User: The target is a RICIN domain-containing protein from Streptomycetaceae.

Target sequence: MRKRIAAAISGAALIATGLAASPASAVETQYEHVVMHNNLCWDVPNSNAYAGAQVQQYGCNGTAAQKWSWRQVDATHYEVRTALNPGLCLNNWEGGDKVGNHIKLYPCDASNADRLVNFVRTGSHGQVQPKSAWKTCISGWGGNNWGDELRLNTCMDVANQNIGEWG

Starting binder: MWRIEGDIIIFEVSNGVFRYRIEGDVAYLVSQSSNLTEEDADEVNRLAEELRRALPAPIRVTSLPSYLERRAA

Predicted starting complex, target first:
Amino acid sequence: MRKRIAAAISGAALIATGLAASPASAVETQYEHVVMHNNLCWDVPNSNAYAGAQVQQYGCNGTAAQKWSWRQVDATHYEVRTALNPGLCLNNWEGGDKVGNHIKLYPCDASNADRLVNFVRTGSHGQVQPKSAWKTCISGWGGNNWGDELRLNTCMDVANQNIGEWG
Amino acid sequence: MWRIEGDIIIFEVSNGVFRYRIEGDVAYLVSQSSNLTEEDADEVNRLAEELRRALPAPIRVTSLPSYLERRAA
Repeated sequence: MRKRIAAAISGAALIATGLAASPASAVETQYEHVVMHNNLCWDVPNSNAYAGAQVQQYGCNGTAAQKWSWRQVDATHYEVRTALNPGLCLNNWEGGDKVGNHIKLYPCDASNADRLVNFVRTGSHGQVQPKSAWKTCISGWGGNNWGDELRLNTCMDVANQNIGEWG
Repeated sequence: MWRIEGDIIIFEVSNGVFRYRIEGDVAYLVSQSSNLTEEDADEVNRLAEELRRALPAPIRVTSLPSYLERRAA
């Protein structure tokens, strides 16, 4: 692995490692529902987006409260911005990799692991976890009911965590 | 290390392998090993950046499900 880097690089390419963010060329998705396998969508309650707003699962309804843009910051990490206020992102509120942590809105900050997520693929679908977590994933808390909070729970291949193709 | 076999980008990291199928200027994650760690994700990020700079036409890798990958206008 290192040999190819050394052979392919005249040494100068190593200077930009790690911090060569791609600000103007960052790729972001259209605003779209995030639909879980329980047929509920990620939702900002009452369409009221503010720093600290608790995100929930809710019946998919086509409103801006349920539309999110994923802005790619590197090969594995994304900001998830609400259409209601694109300056606000999903945030691991308490930080770290703890069952029960709340997923709330907070100002986007690509340098903060709590404001970034990755998609962990399982077959044709997967789960979403904060960059600051590695054993817990974004889940409907308490099951599959409208209005259940989004919180971190042990990553599992279950309908209230799974996003993507049924497989 | 990274390599390309046909239309598959392969990233070999400390504890496993990530495979992406090239479809135009984007490559979609189609498999990853189990038991990977946070350090393996950092290795993937480094390898993806190396690949992006090594290719004459960059290919972006993504792990998102395809229905979410519609780019903003």

Advisor: Every structure and effect described here is a prediction, and none rests on a binding measurement.

User: What happens when the binder's Pro65 goes to Arg?

Advisor: Predicted binding is greatly reduced, with no reliable placement of the binder. This loop proline rests against the target's Phe119, Ile163 and Gly164, a nonpolar patch that probably suits a compact ring better than a long, charged side chain.

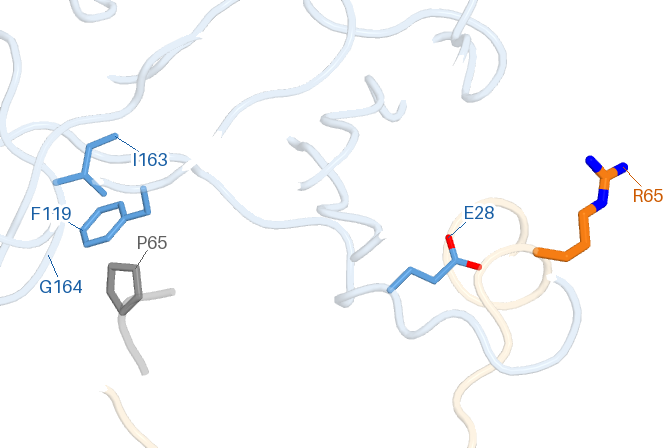
Pro65 to Arg, overlaid on the earlier pose near target Phe119, Ile163 and Gly164, with the old side chain gray, the new one orange and target residues blue. Dashes in these pictures mark polar contacts in a single prediction; the text follows the consensus of the predictions, so the two can differ.

User: And Leu47 to Ala, in helix 1?

Advisor: Predicted binding is essentially unchanged. Neither side chain keeps a contact with the target, and despite small shifts elsewhere, the starting design remains the incumbent.

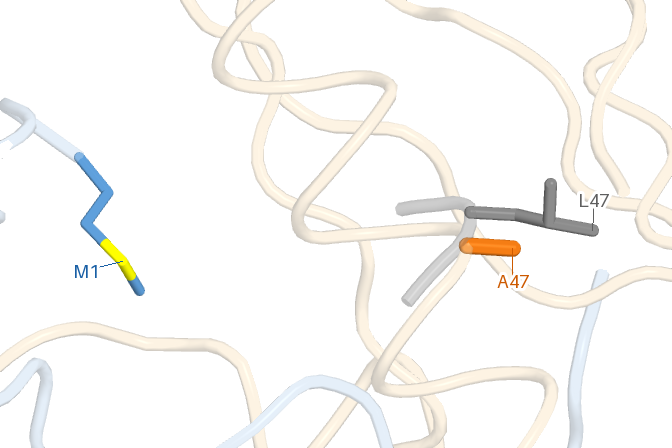
Leu47 to Ala, with target Met1.

User: What about Met1 to Arg together with Glu12 to Asp?

Advisor: Predicted affinity decreases sharply, and the binding mode becomes uncertain. The binder's Met1 lies against target Arg4, so another arginine might be repelled. Glu12 has no lasting contact, but this round cannot separate the two mutations.

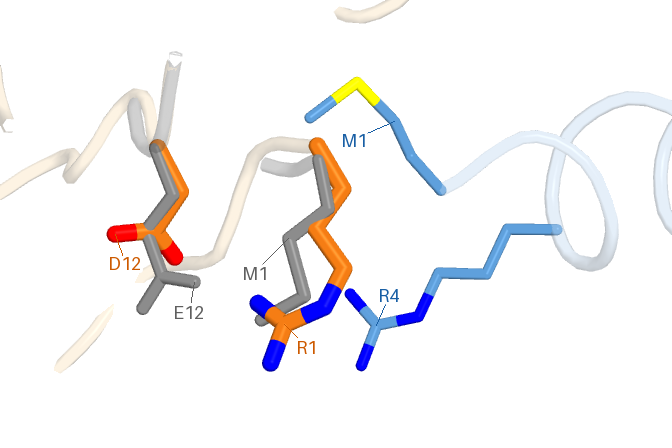
Met1 to Arg and Glu12 to Asp, overlaid on the earlier pose near target Met1 and Arg4.

User: How does Leu68 to Thr fare?

Advisor: Predicted binding is much reduced, and no dependable complex emerges. Leu68, in helix 2, leans on the target's Trp70. Threonine is shorter and more polar, and probably covers that aromatic ring poorly.

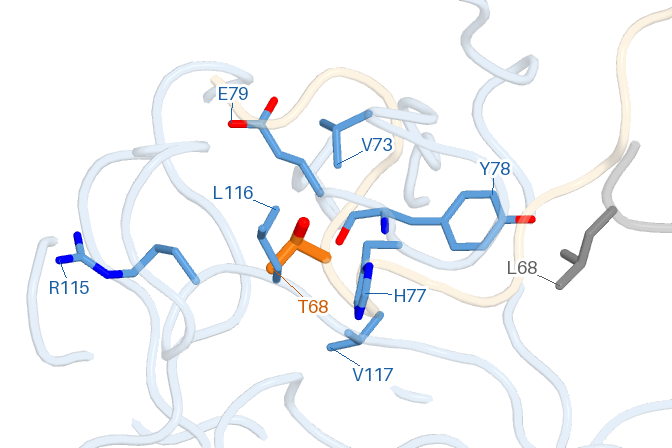
Leu68 to Thr, overlaid on the earlier pose, with target residues including His77, Tyr78 and Leu116.

User: Suppose Glu12 goes to Ala and Arg46 to Tyr.

Advisor: Predicted affinity stays about level, so the incumbent holds. Neither position engages the target before or after. The binder's Tyr67 loses its hydrogen bond to the backbone of target Val35, at no evident cost.

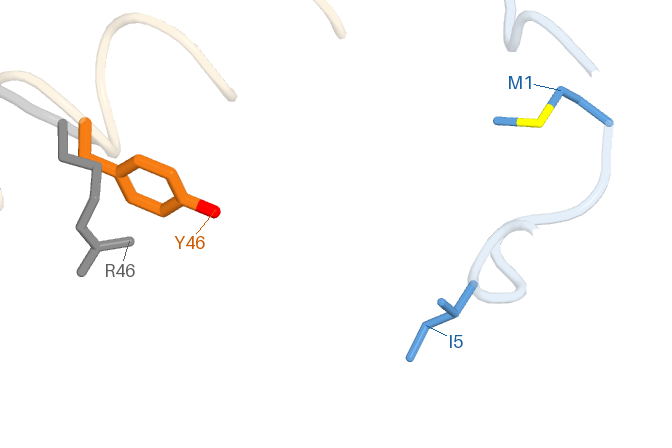
Arg46 to Tyr, with target Met1 and Ile5.

User: What does Asn45 to Asp do?

Advisor: Predicted binding is improved, making this the incumbent. The helix 1 residue keeps its hydrogen bonds to the target's Thr76 side chain and the backbone of Ala75 and Thr76. It trades a bond to target Asp74 for one to His77, which the binder's Glu38 now bonds to as well. Those additions may help, but Asp45 also sits close to the like charge of Asp74, so the gain is not simply a matter of charge.

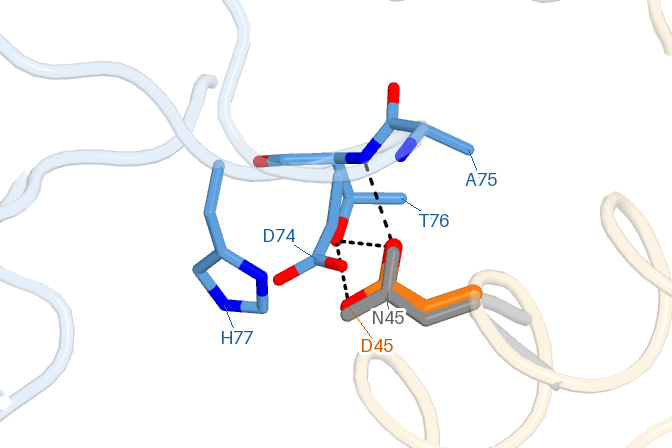
Asn45 to Asp, with the old binder overlaid on the new pose beside target Asp74, Ala75, Thr76 and His77.

User: Next is Ser63 to Leu.

Advisor: Predicted affinity decreases steeply, leaving the binder without a credible position. This loop serine hydrogen-bonds to the backbone of target Ala75, while its own backbone bonds to target Tyr78 and Trp166. Leucine lacks the hydroxyl and may crowd this close approach.

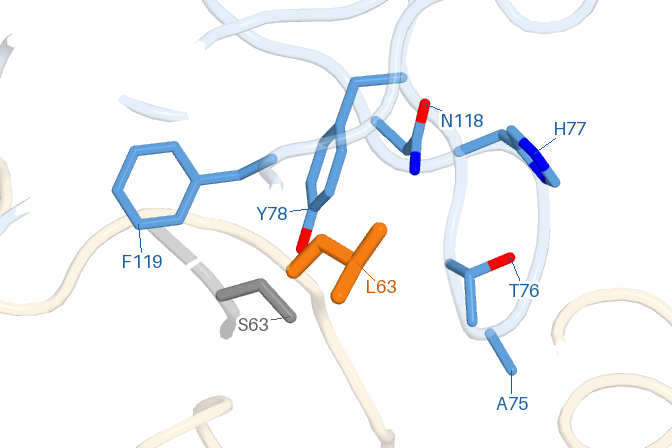
Ser63 to Leu, near target Ala75, Thr76 and Tyr78.

User: What about Leu68 to Lys?

Advisor: Predicted binding is heavily reduced, again with no trustworthy arrangement. Lysine has the length threonine lacks, but brings a charge to the target's Trp70. Together, the two rounds suggest this spot needs a sizeable nonpolar side chain.

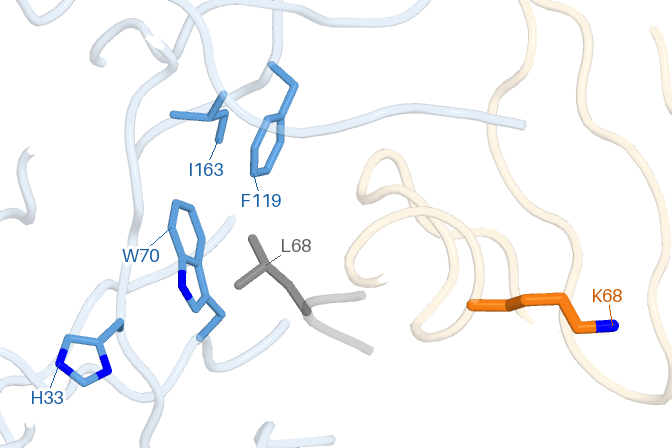
Leu68 to Lys, overlaid on the earlier pose near target Trp70, Phe119 and Ile163.

User: And Ala73 to Gly, at the binder's C-terminus?

Advisor: Predicted affinity decreases. Neither residue holds onto the target, yet the binder's Glu38 loses its contacts with target His77 and Lys131, and Ser63 loses its bond to target Ala75. No local contact explains these distant losses.

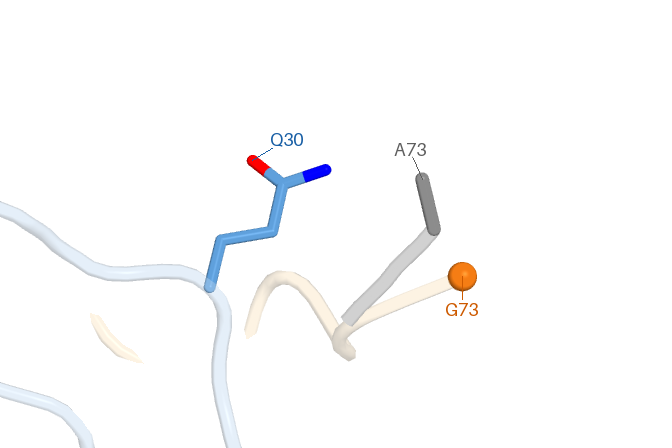
Ala73 to Gly, with target Gln30.

User: What comes of Glu38 to Arg with Asp45 to Gln?

Advisor: Predicted binding is strongly reduced, and the complex is no longer well defined. Both acidic residues hydrogen-bond to the target's His77 in the incumbent. Arginine could clash electrostatically with target Lys131, and glutamine may be too long for the bonds around target Thr76. Either or both could be responsible.

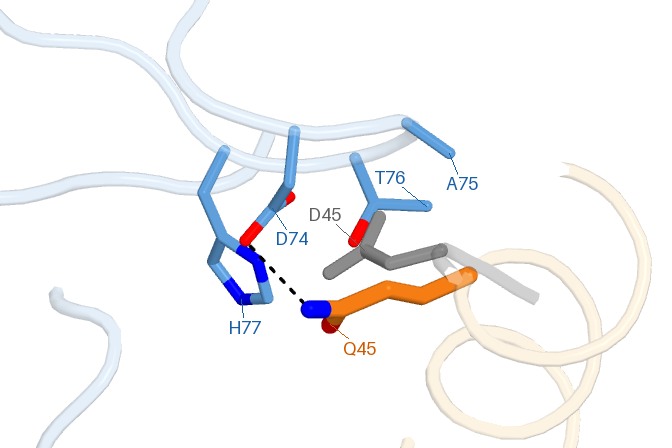
Asp45 to Gln, near target Asp74, Ala75, Thr76 and His77.

User: How about Pro65 to Ile?

Advisor: There is a large decrease in predicted affinity, with no settled pose. Pro65 now touches the target's Phe119, Gly164 and Trp166. Since nonpolar isoleucine fares badly, as arginine does, proline's shape or its restraint on the loop probably matters beyond hydrophobicity.

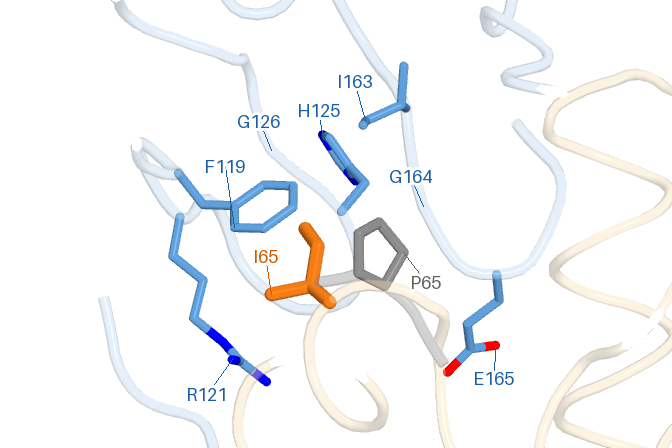
Pro65 to Ile, near target Phe119, Ile163 and Gly164.

User: Does Arg3 to Leu matter?

Advisor: Predicted binding is effectively unchanged, and the mutation is not kept. This strand 1 position makes no persistent contact, whether charged or nonpolar.

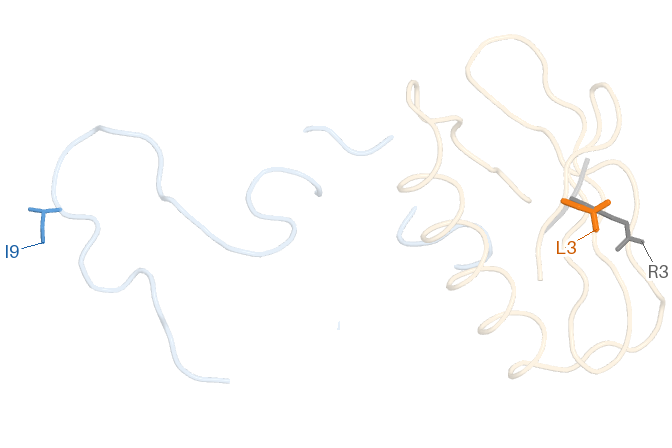
Arg3 to Leu, with target Ile9.

User: What about Val61 to Leu plus Ala73 to Leu?

Advisor: Predicted affinity decreases. Position 61, in strand 5, keeps its backbone bond to target Gln72 and its contact with target Ala75, while position 73 stays unengaged. Farther off, hydrogen bonds from the binder's Val30 and Glu38 to the target's Arg121 and His77, respectively, disappear. The cost cannot be assigned to either mutation.

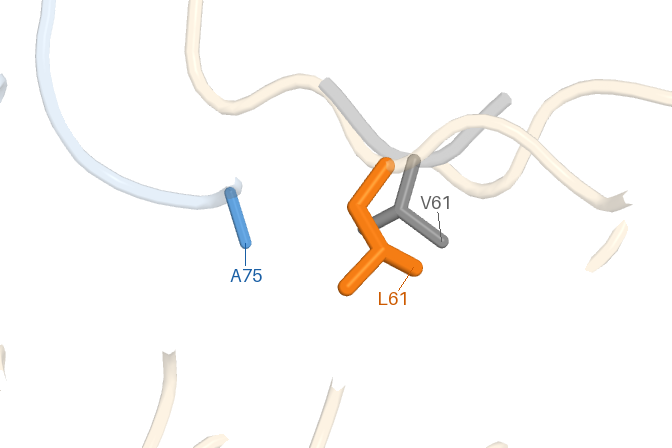
Val61 to Leu, with target Ala75.

User: And Leu36 to Val with Ala41 to Leu?

Advisor: Predicted binding is improved, and both mutations enter the incumbent. In helix 1, Ala41 only grazes the target's Thr76, His77 and Asn118, whereas leucine reaches far enough to sit against Thr76 and Asn118. Loop position 36 makes no regular contact either way. Filling the gap is a plausible cause, though neither mutation is tested alone.

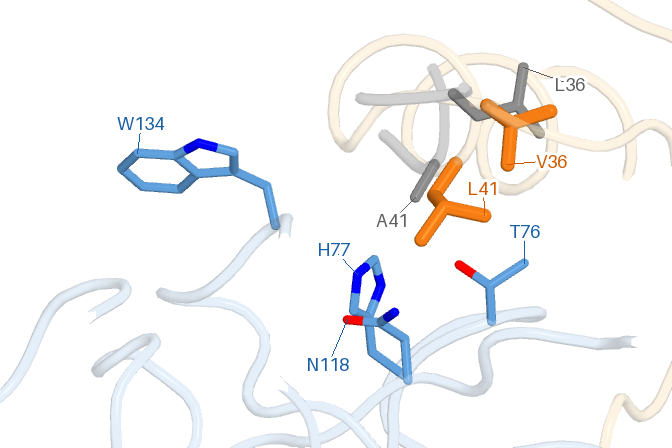
Ala41 to Leu and Leu36 to Val, with target Thr76, His77, Asn118 and Trp134.

User: What happens with Glu38 to Pro?

Advisor: Predicted affinity increases, so Pro38 is carried forward. Glutamate's contacts with the target's His77 and Lys131 give way to proline resting on target Trp134. Proline rings pair well with aromatic faces and fit the start of a helix, and either feature may contribute here.

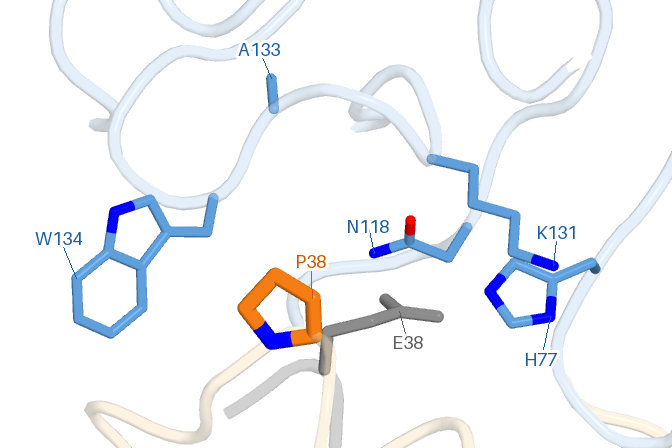
Glu38 to Pro, near target His77, Lys131 and Trp134.

User: What if Asp45 goes back to Asn?

Advisor: Predicted binding is about the same, and Asp45 stays. Asparagine gives up the bond to target His77, but restores the one to target Asp74 and removes the like-charge pairing. Aspartate's earlier advantage therefore seems to depend on its surroundings.

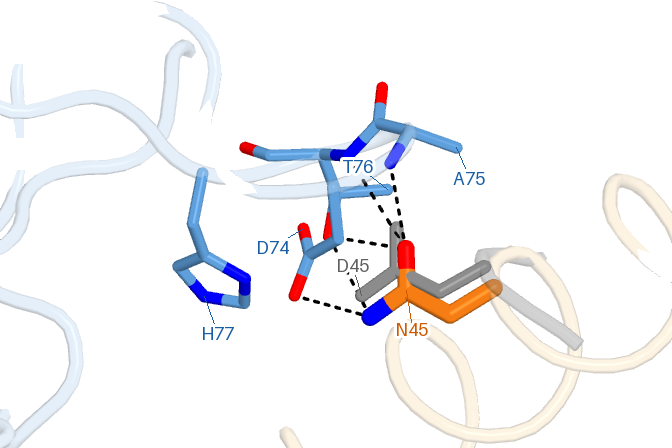
Asp45 to Asn, near target Asp74, Ala75, Thr76 and His77.

User: And Ile4 to Leu?

Advisor: Predicted affinity is practically unchanged, as is the incumbent. Neither of these similar side chains in strand 1 maintains contact with the target.

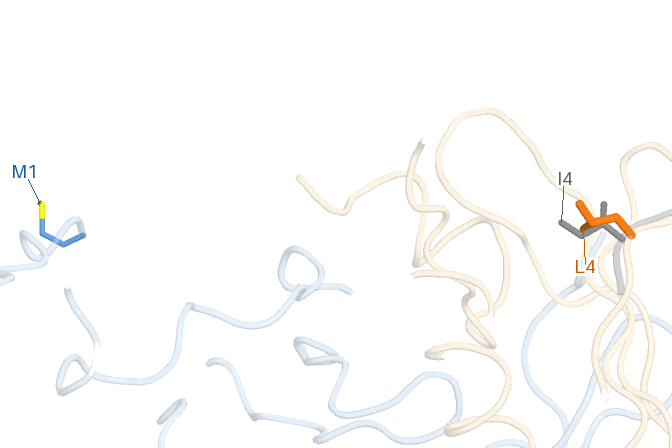
Ile4 to Leu, with target Met1.

User: How does Tyr67 to Trp fare?

Advisor: Predicted binding is improved, giving a new incumbent. In helix 2, tyrosine touches only the target's Gly164, while the broader tryptophan spans Ile163, Gly164 and Glu165. The binder also shifts, gaining backbone hydrogen bonds from its Val36, Ser63 and Leu64 to the target's Trp134, Ala75 and Tyr78, respectively, and losing a contact with target Arg121. Both the wider coverage and the new seating may help.

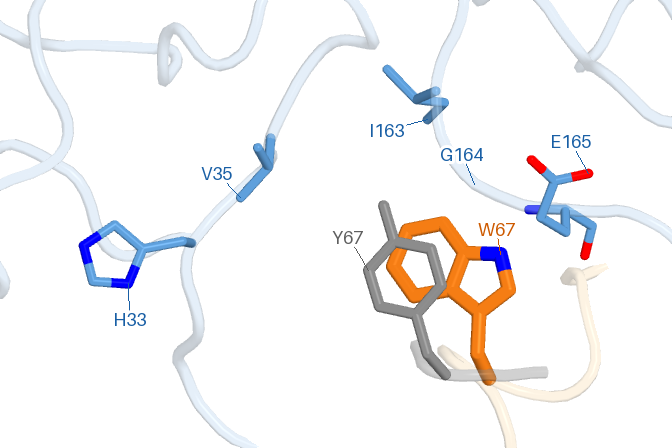
Tyr67 to Trp, near target Ile163, Gly164 and Glu165.

User: Which design is best overall?

Advisor: The one combining Leu36 to Val, Glu38 to Pro, Ala41 to Leu, Asn45 to Asp and Tyr67 to Trp. Its predicted binding is greatly improved over the start, and its interface is modelled with confidence.

Final binder: MWRIEGDIIIFEVSNGVFRYRIEGDVAYLVSQSSNVTPEDLDEVDRLAEELRRALPAPIRVTSLPSWLERRAA

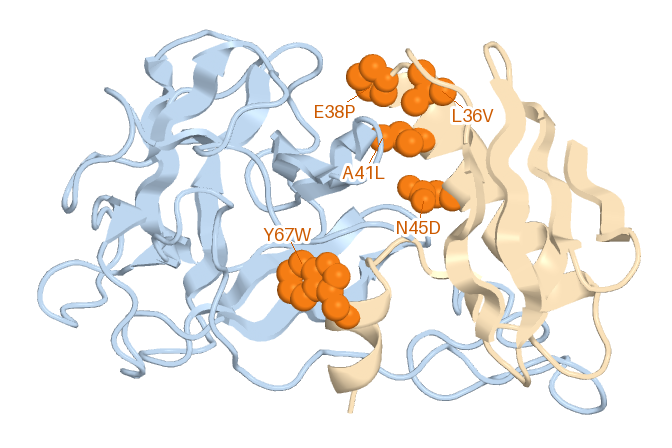
The final complex, with the target pale blue, the binder pale orange and side chains that differ from the start as orange spheres.

User: What does this target want from a binder?

Advisor: The predictions favor nonpolar cover for its exposed aromatic residues: binder Pro38 on Trp134, Pro65 on Phe119, Leu68 on Trp70, and Leu64 against Trp70, Tyr78 and Phe119. They also favor a broad ring, Trp67, across the target's Ile163 to Glu165, and probably Leu41 against its Thr76 and Asn118.

Around the target's Asp74 to Tyr78, they favor short polar side chains, with Ser at binder position 63 and Asp or Asn at 45. The binder's Arg60, Val61 and Thr62 add hydrogen bonds to the target's Gln72 and Tyr78, and Asp42 forms a salt bridge with its Lys131, though no round isolates those contributions.

The predictions argue against replacing Pro65, adding bulk at 63, or putting a small polar or charged residue at 68. Binder positions 3, 4, 46 and 47 tolerate the mutations tried, but the cost of glycine at 73 shows that a residue without a direct contact is not always free to change.